User: How can a helical minibinder grip a site that mixes greasy and aromatic side chains with histidines and positive charges? The target is a bacterial MmcQ/YjbR family DNA-binding protein.

Target: MRRDFSKTEALMTSLRALCANLPGSEEYVMVHHPAFRVGKKPFAIAGLADTREEPTLTINLGPMMQGELLDDPRFVRSPYIGRHGWVTVQAKALKKVELQRLVLDSWRRVASKKHLKERDGDGIEER

Starting binder: MKKEELKKVLAITMEVISILPQEDEEEIKKIENRILETLSKKGVDEAIKELTEVIKKKLKDYPEEAEQLLERIKKVMESN

Backbone model:
Amino acid sequence: MRRDFSKTEALMTSLRALCANLPGSEEYVMVHHPAFRVGKKPFAIAGLADTREEPTLTINLGPMMQGELLDDPRFVRSPYIGRHGWVTVQAKALKKVELQRLVLDSWRRVASKKHLKERDGDGIEER
Amino acid sequence: MKKEELKKVLAITMEVISILPQEDEEEIKKIENRILETLSKKGVDEAIKELTEVIKKKLKDYPEEAEQLLERIKKVMESN
């Protein structure tokens, strides 16, 4: 029996709003999960925790940032894929600004140079 | 039940193949449906054989993840 992912709709509404400002992003269905990708690379996956079926966010932060974030007990290495920098967190554990930052960081990891420039500019603002 | 446990491992495997080697979603759907059909028509042992071969082929470059999934299948086979 397949899981009913209708409980992720609030998370997906937030993700859609965020990803509207992330160039090249598109929503799709990854097997049975609602998800977002840029190009062919996923960066945000909505799911449900095994217990209580609470909505979860799964994102790829890379091994270095993952290692730093795992000191925070809200985050776990994602099962099976965690070796590759993926973490999972219950959506309700995140403040809005935390959700925004995590999704942006995951997108930045996989976005092309072109998409990064579209989001952040190409040096016009001089950093 | 072996059937239900195998369905769980199948779904997890399809997700891993989607994320790591980034296999095409239409191909993944075909593979999943084929194995579910084998489970329905030929039983758990034949579906396990097919899933095992998919893991070995699609996760060739991800041996640690393949091994974790094969261990889950072994537990399904050994369940009482």
């Amino acid at each position: 029996m397949r899981r009913d992912f209708s409980k992720t709709e609030a998370l997906m509404t937030s993700l859609r709003a965020l990803c509207a400002n992330l160039p090249g992003s598109e929503e799709y269905v990854m097997v049975h999960h609602p998800a977002f990708r840029v190009g062919k690379k996923p960066f945000a996956i909505a799911g449900l925790a095994d217990t209580r079926e609470e909505p979860t966010l799964t994102i790829n932060l890379g091994p270095m940032m993952q290692g730093e974030l795992l000191d925070d007990p809200r985050f776990v290495r994602s099962p099976y894929i965690g070796r590759h920098g993926w973490v999972t967190v219950q959506a309700k554990a995140l403040k809005k600004v935390e959700l925004q930052r995590l999704v942006l960081d995951s997108w930045r990891r996989v976005a092309s140079k072109k998409h990064l420039k579209e989001r952040d500019g190409d040096g016009i603002e001089e950093r | 039940m072996k059937k239900e446990e195998l369905k769980k491992v199948l779904a997890i495997t399809m997700e891993v193949i989607s994320i790591l080697p980034q296999e095409d979603e239409e191909e993944i759907k075909k593979i999943e449906n084929r194995i579910l059909e084998t489970l329905s028509k030929k039983g758990v042992d034949e579906a396990i054989k097919e899933l095992t071969e998919v893991i070995k082929k699609k996760l060739k470059d991800y041996p640690e993840e393949a091994e974790q999934l094969l261990e889950r299948i072994k537990k399904v086979m050994e369940s009482n």

Advisor: It has to cover nonpolar surface while giving nearby polar groups partners or access to water. Every structure and binding verdict here comes from prediction, not measurement. Each mutant is compared with the baseline, the best design so far.

User: What does E15->D/E25->D/E65->K/R72->K do?

Advisor: It is expected to be a much weaker binder, with no reliable placement on the target. In the baseline, binder E15 hydrogen-bonds to target H33 and binder E25 to the target's V31 backbone; shorter aspartates may fall short. E65->K also reverses a charge paired with target R83.

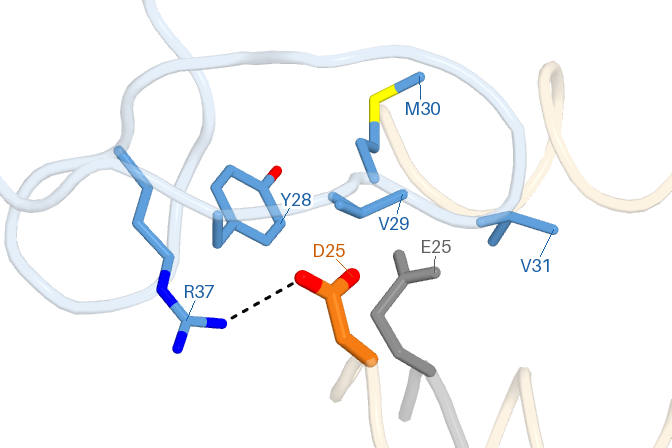
E25->D near target Y28, M30 and V31, with the old side chain gray, the new one orange and target residues blue. Dashes in these pictures mark polar contacts in a single prediction; only those that persist from model to model count as bonds in the text.

User: And K7->Y/E32->L/L36->E/Y62->G?

Advisor: This is computed to be strongly unfavorable, and its position is uncertain. Leucine cannot keep binder E32's hydrogen bond to target H32, and glycine removes the loop ring resting on target H84. Binder K7 and L36 have no steady contacts to lose.

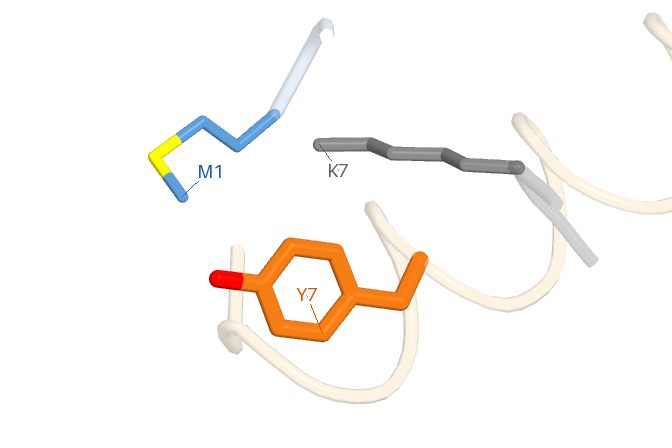
K7->Y near target M1, overlaid on the baseline's pose.

User: How about E15->W/S18->M/E32->Y/Q68->W?

Advisor: Much weaker binding is expected, without a dependable docking. Larger side chains replace those meeting target H33, M30, H32 and Y80, so crowding is possible.

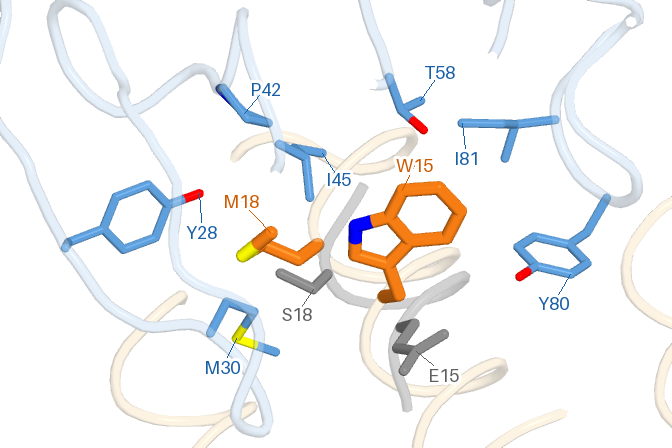
E15->W and S18->M near target M30, I45 and I81.

User: What about M14->V/V16->S/Q68->H/R72->M?

Advisor: The set is computed to be very unfavorable, and no clear complex emerges. Binder V16, Q68 and R72 all meet target Y80, so serine's smaller, polar surface and methionine's loss of the hydrogen bond may undermine the same patch.

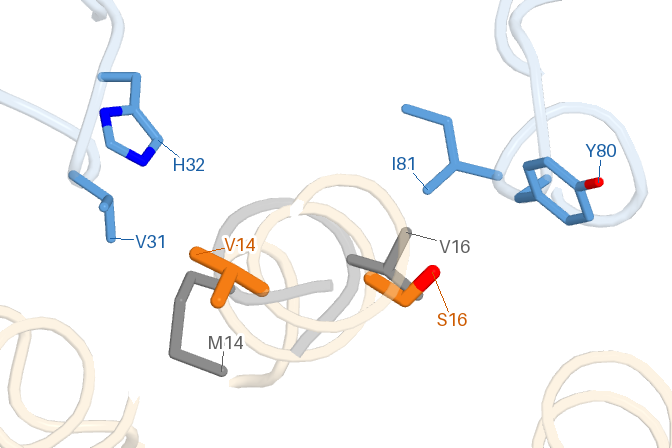
V16->S and M14->V near target V31, Y80 and I81.

User: Next, E4->D/I19->E/L36->V/E64->N?

Advisor: Expect a far weaker binder, with an unresolved position. Binder I19, on the first helix, nestles among target M30, I45, I81 and W86, where burying a charge is probably costly. Binder N64 also cannot form a salt bridge with target R83.

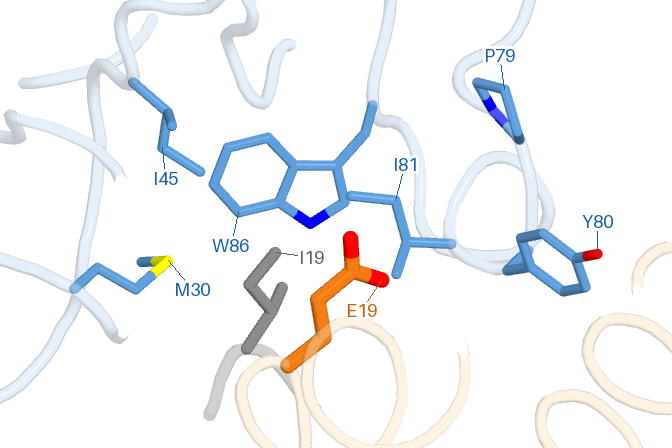
I19->E among target M30, I45, I81 and W86, overlaid on the baseline's pose.

User: How does K7->P/L20->F/Y62->F/E64->T fare?

Advisor: It is computed to be highly unfavorable. Both phenylalanines still reach target H84, but the binder loses its salt bridge to target R83, its hydrogen bond to the V31 backbone, and contact with I45 and P42. Proline may also disturb the first helix.

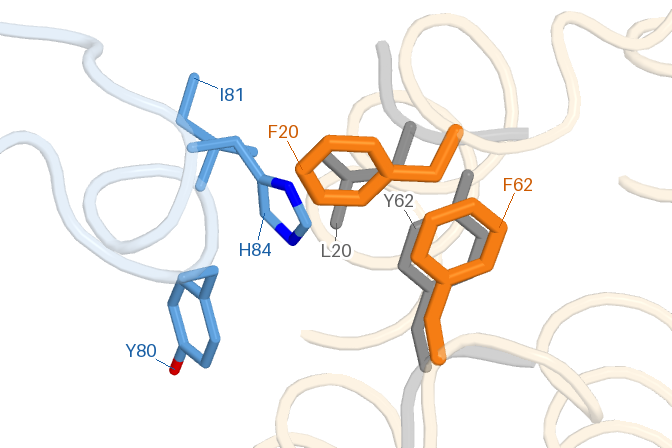
L20->F and Y62->F near target I81 and H84.

User: And E4->A/Q22->K/E32->K/Q68->E?

Advisor: The mutant is expected to bind much more weakly and has no trustworthy placement. Lysines replace binder Q22, beside target P42, and binder E32, bonded to target H32. Added positive charge may suit this basic site poorly.

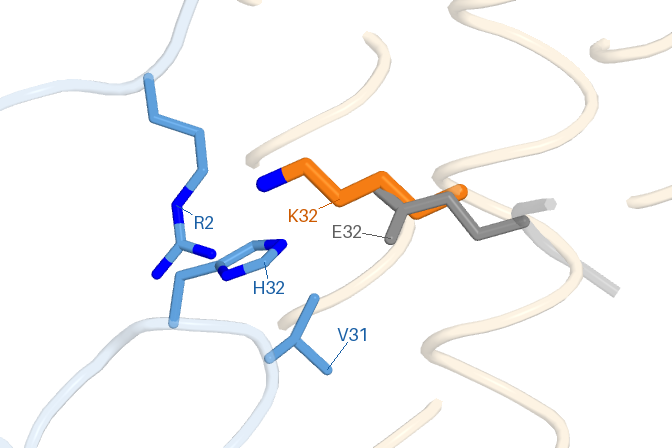
E32->K near target R2, V31 and H32.

User: What comes of E4->F/I12->T/E32->Q/R72->Y?

Advisor: These edits are computed to be strongly unfavorable, leaving the docking uncertain. Binder I12 and R72 both meet target Y80, and changing them together may unsettle that patch, though no single edit can be blamed.

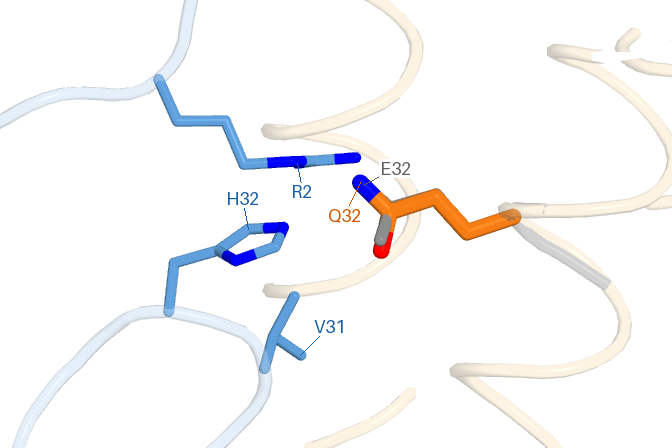
E32->Q near target R2, V31 and H32, overlaid on the baseline's pose.

User: Consider I19->V/Q22->L/E65->D/Q68->Y.

Advisor: A much weaker binder is expected, again with no credible arrangement. The shorter binder D65 may miss target R83 and H84, while the other edits reshape the surfaces facing target W86, P42 and Y80.

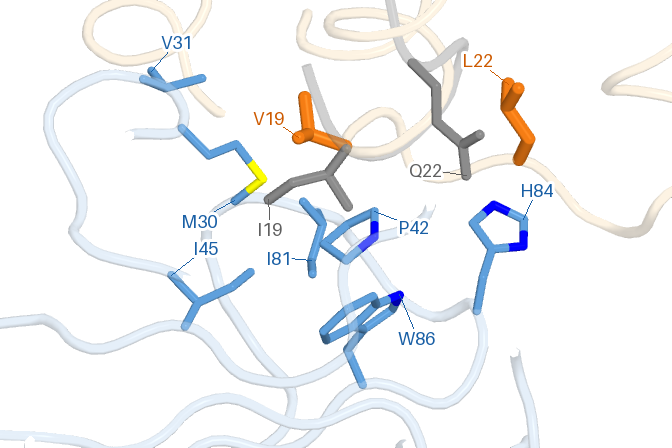
I19->V and Q22->L near target M30, P42 and W86.

User: What about I19->M/E25->D/Y62->F/E64->D?

Advisor: The combination is computed to be very unfavorable. Binder M19, F62 and D64 keep their partners, but D25 leaves target Y28, M30 and the V31 backbone for a salt bridge with target R37. That looks like a poor trade.

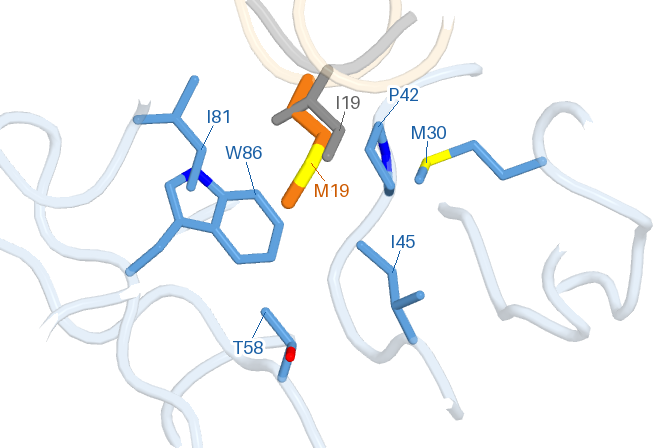
I19->M among target M30, I45, I81 and W86.

User: And M14->L/I19->V/E25->Q/T52->S?

Advisor: This one is expected to be a stronger binder and becomes the baseline. Binder L14 still covers target V31, and V19 keeps target M30, I81 and W86 while releasing I45. Binder Q25 preserves glutamate's reach and backbone hydrogen bond without the charge, perhaps easing burial against target Y28 and M30. Since I19->V also occurs in a losing mutant, context matters.

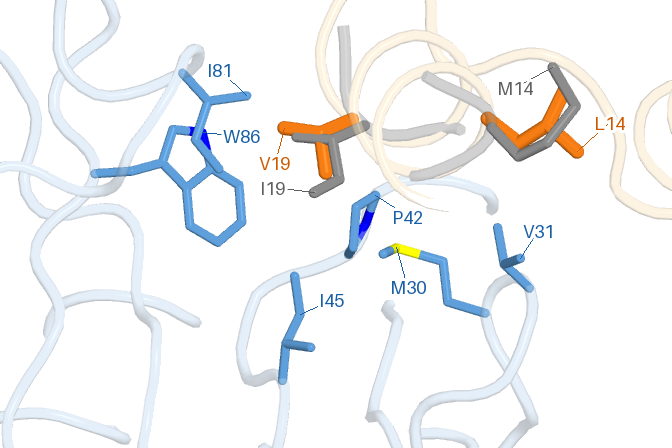
I19->V and M14->L near target M30, V31 and W86.

User: From there, what does V16->R/Y62->G/E65->T/R72->M do?

Advisor: It is computed to be strongly unfavorable, with no settled position. A long, charged side chain replaces binder V16 against target Y80 and I81, while the ring beside target H84 and a charge paired with target R83 disappear.

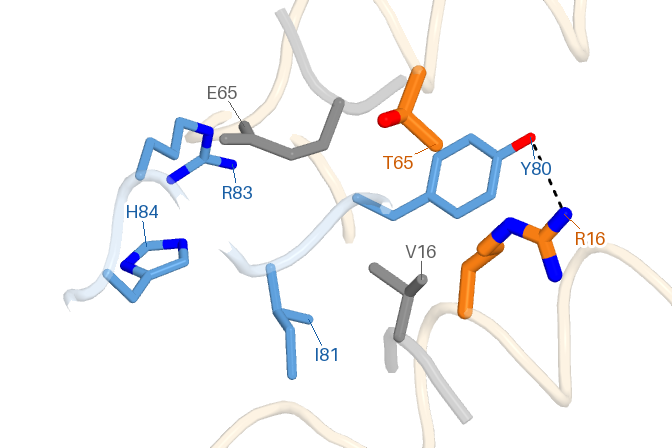
V16->R and E65->T near target Y80, I81, R83 and H84.

User: How about Q25->D/Y62->H/E64->N/E65->H?

Advisor: Binding is expected to be far weaker, and the placement is doubtful. Both glutamates paired with target R83 are gone, and binder D25 is probably too short for the target's V31 backbone.

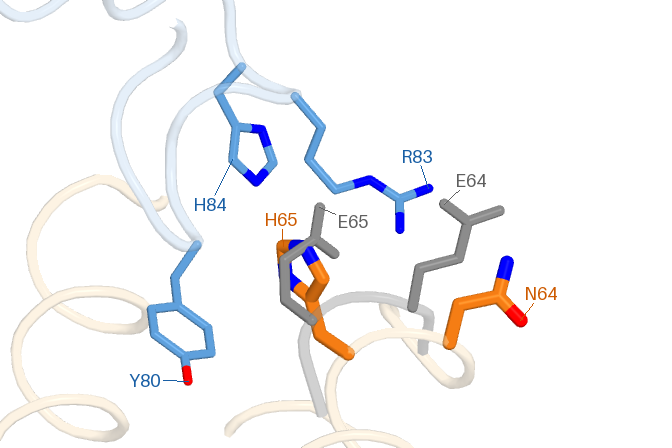
E65->H and E64->N near target R83 and H84.

User: And A11->V/L20->F/E32->D/E64->N?

Advisor: That is computed to be unfavorable. Binder F20 keeps target I81 and H84, yet binder Y62 loses H84, possibly displaced by the new ring. The salt bridges to target R83 vanish, and binder D32 no longer reaches target H32.

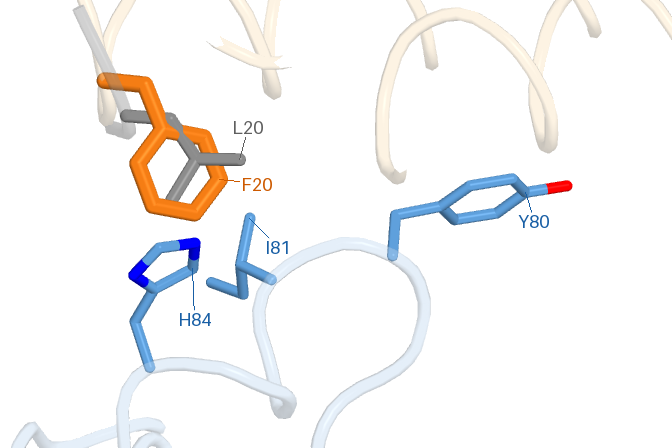
L20->F near target Y80, I81 and H84.

User: What happens with L20->A/E64->K/Q68->I/R72->S?

Advisor: It is expected to be a much weaker binder. Binder A20 gives up target I81 and only grazes H84, while binder I68 and S72 leave target Y80. That lost coverage may explain it. Binder K64 also brings a like charge near target R83.

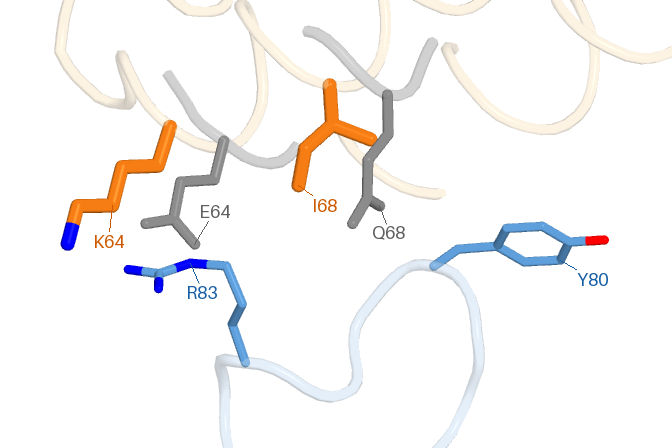
E64->K and Q68->I near target Y80 and R83.

User: Next, V19->L/L20->V/Q22->E/Q25->V?

Advisor: The result is computed to be highly unfavorable. Binder L19 adds target P42 and I45, and E22 forms a salt bridge with target K41. However, binder V25 loses target M30 and cannot hydrogen-bond to the V31 backbone, which may outweigh those gains.

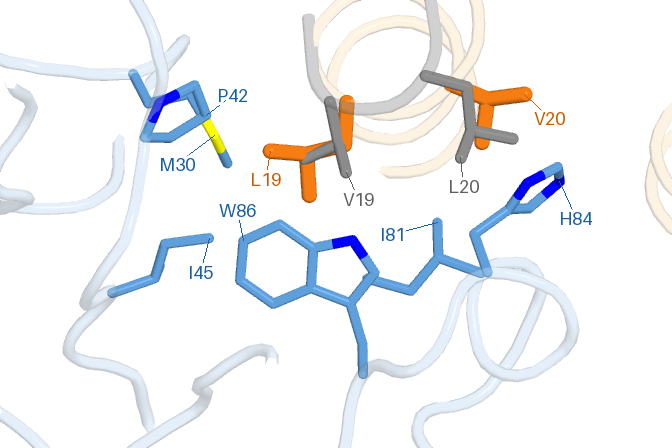
V19->L and L20->V near target I45, I81 and H84.

User: And E15->T/Q25->V/E65->Q/Q68->W?

Advisor: A far weaker binder is expected. Binder T15 drops target H33, V25 again loses the backbone bond, and Q65 trades the target R83 salt bridge for a bond to the Y80 backbone. Binder V16 and L20 also slip off target I81.

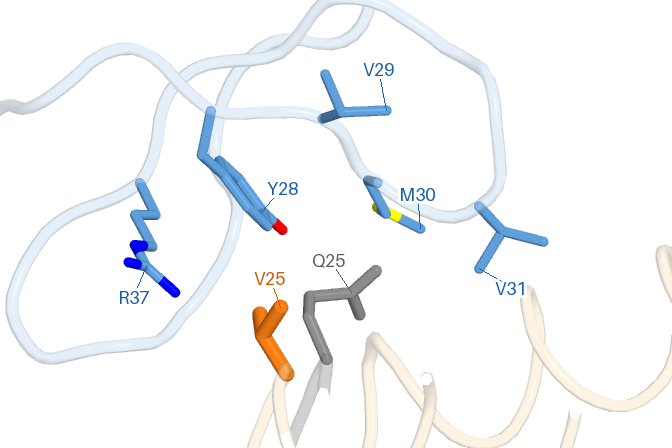
Q25->V near target Y28, M30 and V31.

User: What does K7->R/A11->H/E15->Y/R72->K give?

Advisor: It is computed to be favorable, so these edits carry forward. Binder Y15 gives up a hydrogen bond to target H33 but spreads its ring over M30, H33, I45 and I81. Where alanine only brushes target V31, binder H11 rests on it and bonds to its backbone. Binder K72 keeps the bond to target Y80. The fuller coverage plausibly offsets a lost bond to target H32.

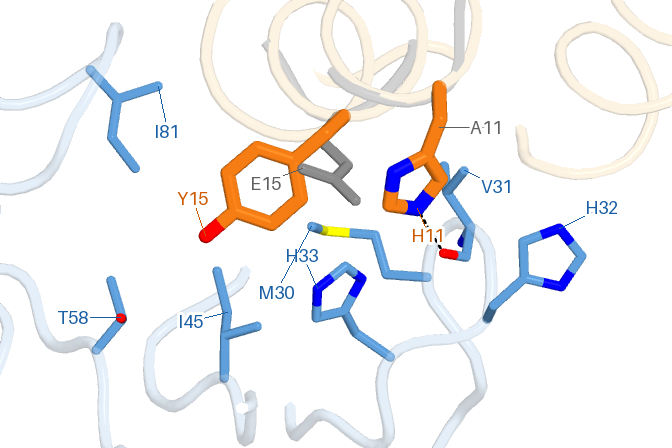
E15->Y and A11->H near target M30, V31, H33 and I45.

User: And I12->A/Y62->F/E64->K/I73->V?

Advisor: This mutant is expected to be a stronger binder and becomes the baseline. Binder A12 and F62 keep target Y80 and H84, H11 switches its hydrogen bond to target H33, and binder E32 regains target H32. Yet binder K64 replaces a salt bridge with a like charge beside target R83, and K72 loses its bond to target Y80. The contacts do not clearly explain the gain.

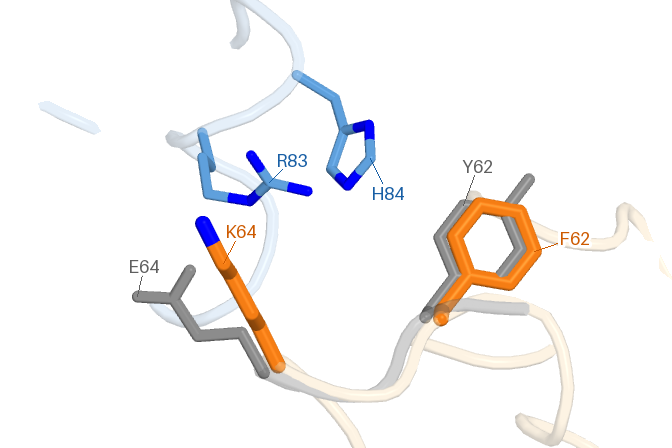
E64->K and Y62->F near target R83 and H84.

User: Which design is best overall?

Advisor: That last one, expected to be a much stronger binder than the start, with a confidently modelled interface.

Final binder: MKKEELRKVLHATLYVISVLPQEDQEEIKKIENRILETLSKKGVDEAIKELSEVIKKKLKDFPKEAEQLLEKVKKVMESN

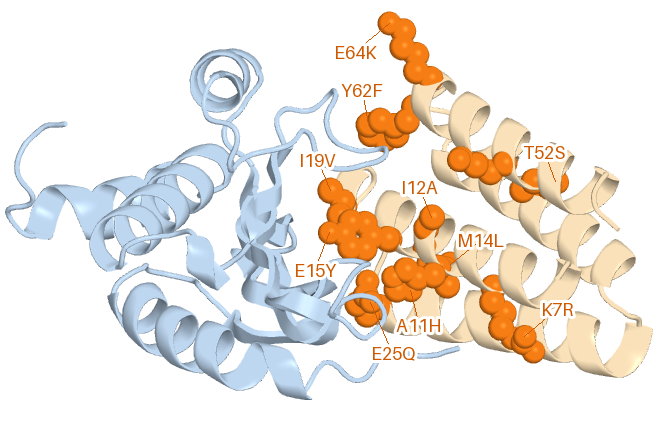
The final complex, with the target pale blue, the binder pale orange and side chains changed from the start as orange spheres.

User: What does this target want from a binder?

Advisor: The edits come in groups, so these preferences are inferences. The predictions favor a nonpolar first-helix face: binder L14 on target V31, V16 on Y80, V19 against M30, I81 and W86, and L20 against I81 and H84. Binder Y15 adds a ring over target M30, H33 and I45, with a ring at binder 62 beside target H84.

Around that core, they favor polar side chains with enough reach: binder H11 to target H33, Q25 to the V31 backbone, E32 to H32, E65 to R83 and H84, and Q68 against Y80. The salt bridge from binder 64 appears dispensable.

On the binder, they argue against charge at 16 or 19, short side chains at 25, replacing L20 or E65, and stripping away the cover on target Y80. New salt bridges at the rim do not appear to repay a lost backbone hydrogen bond and its surrounding contacts.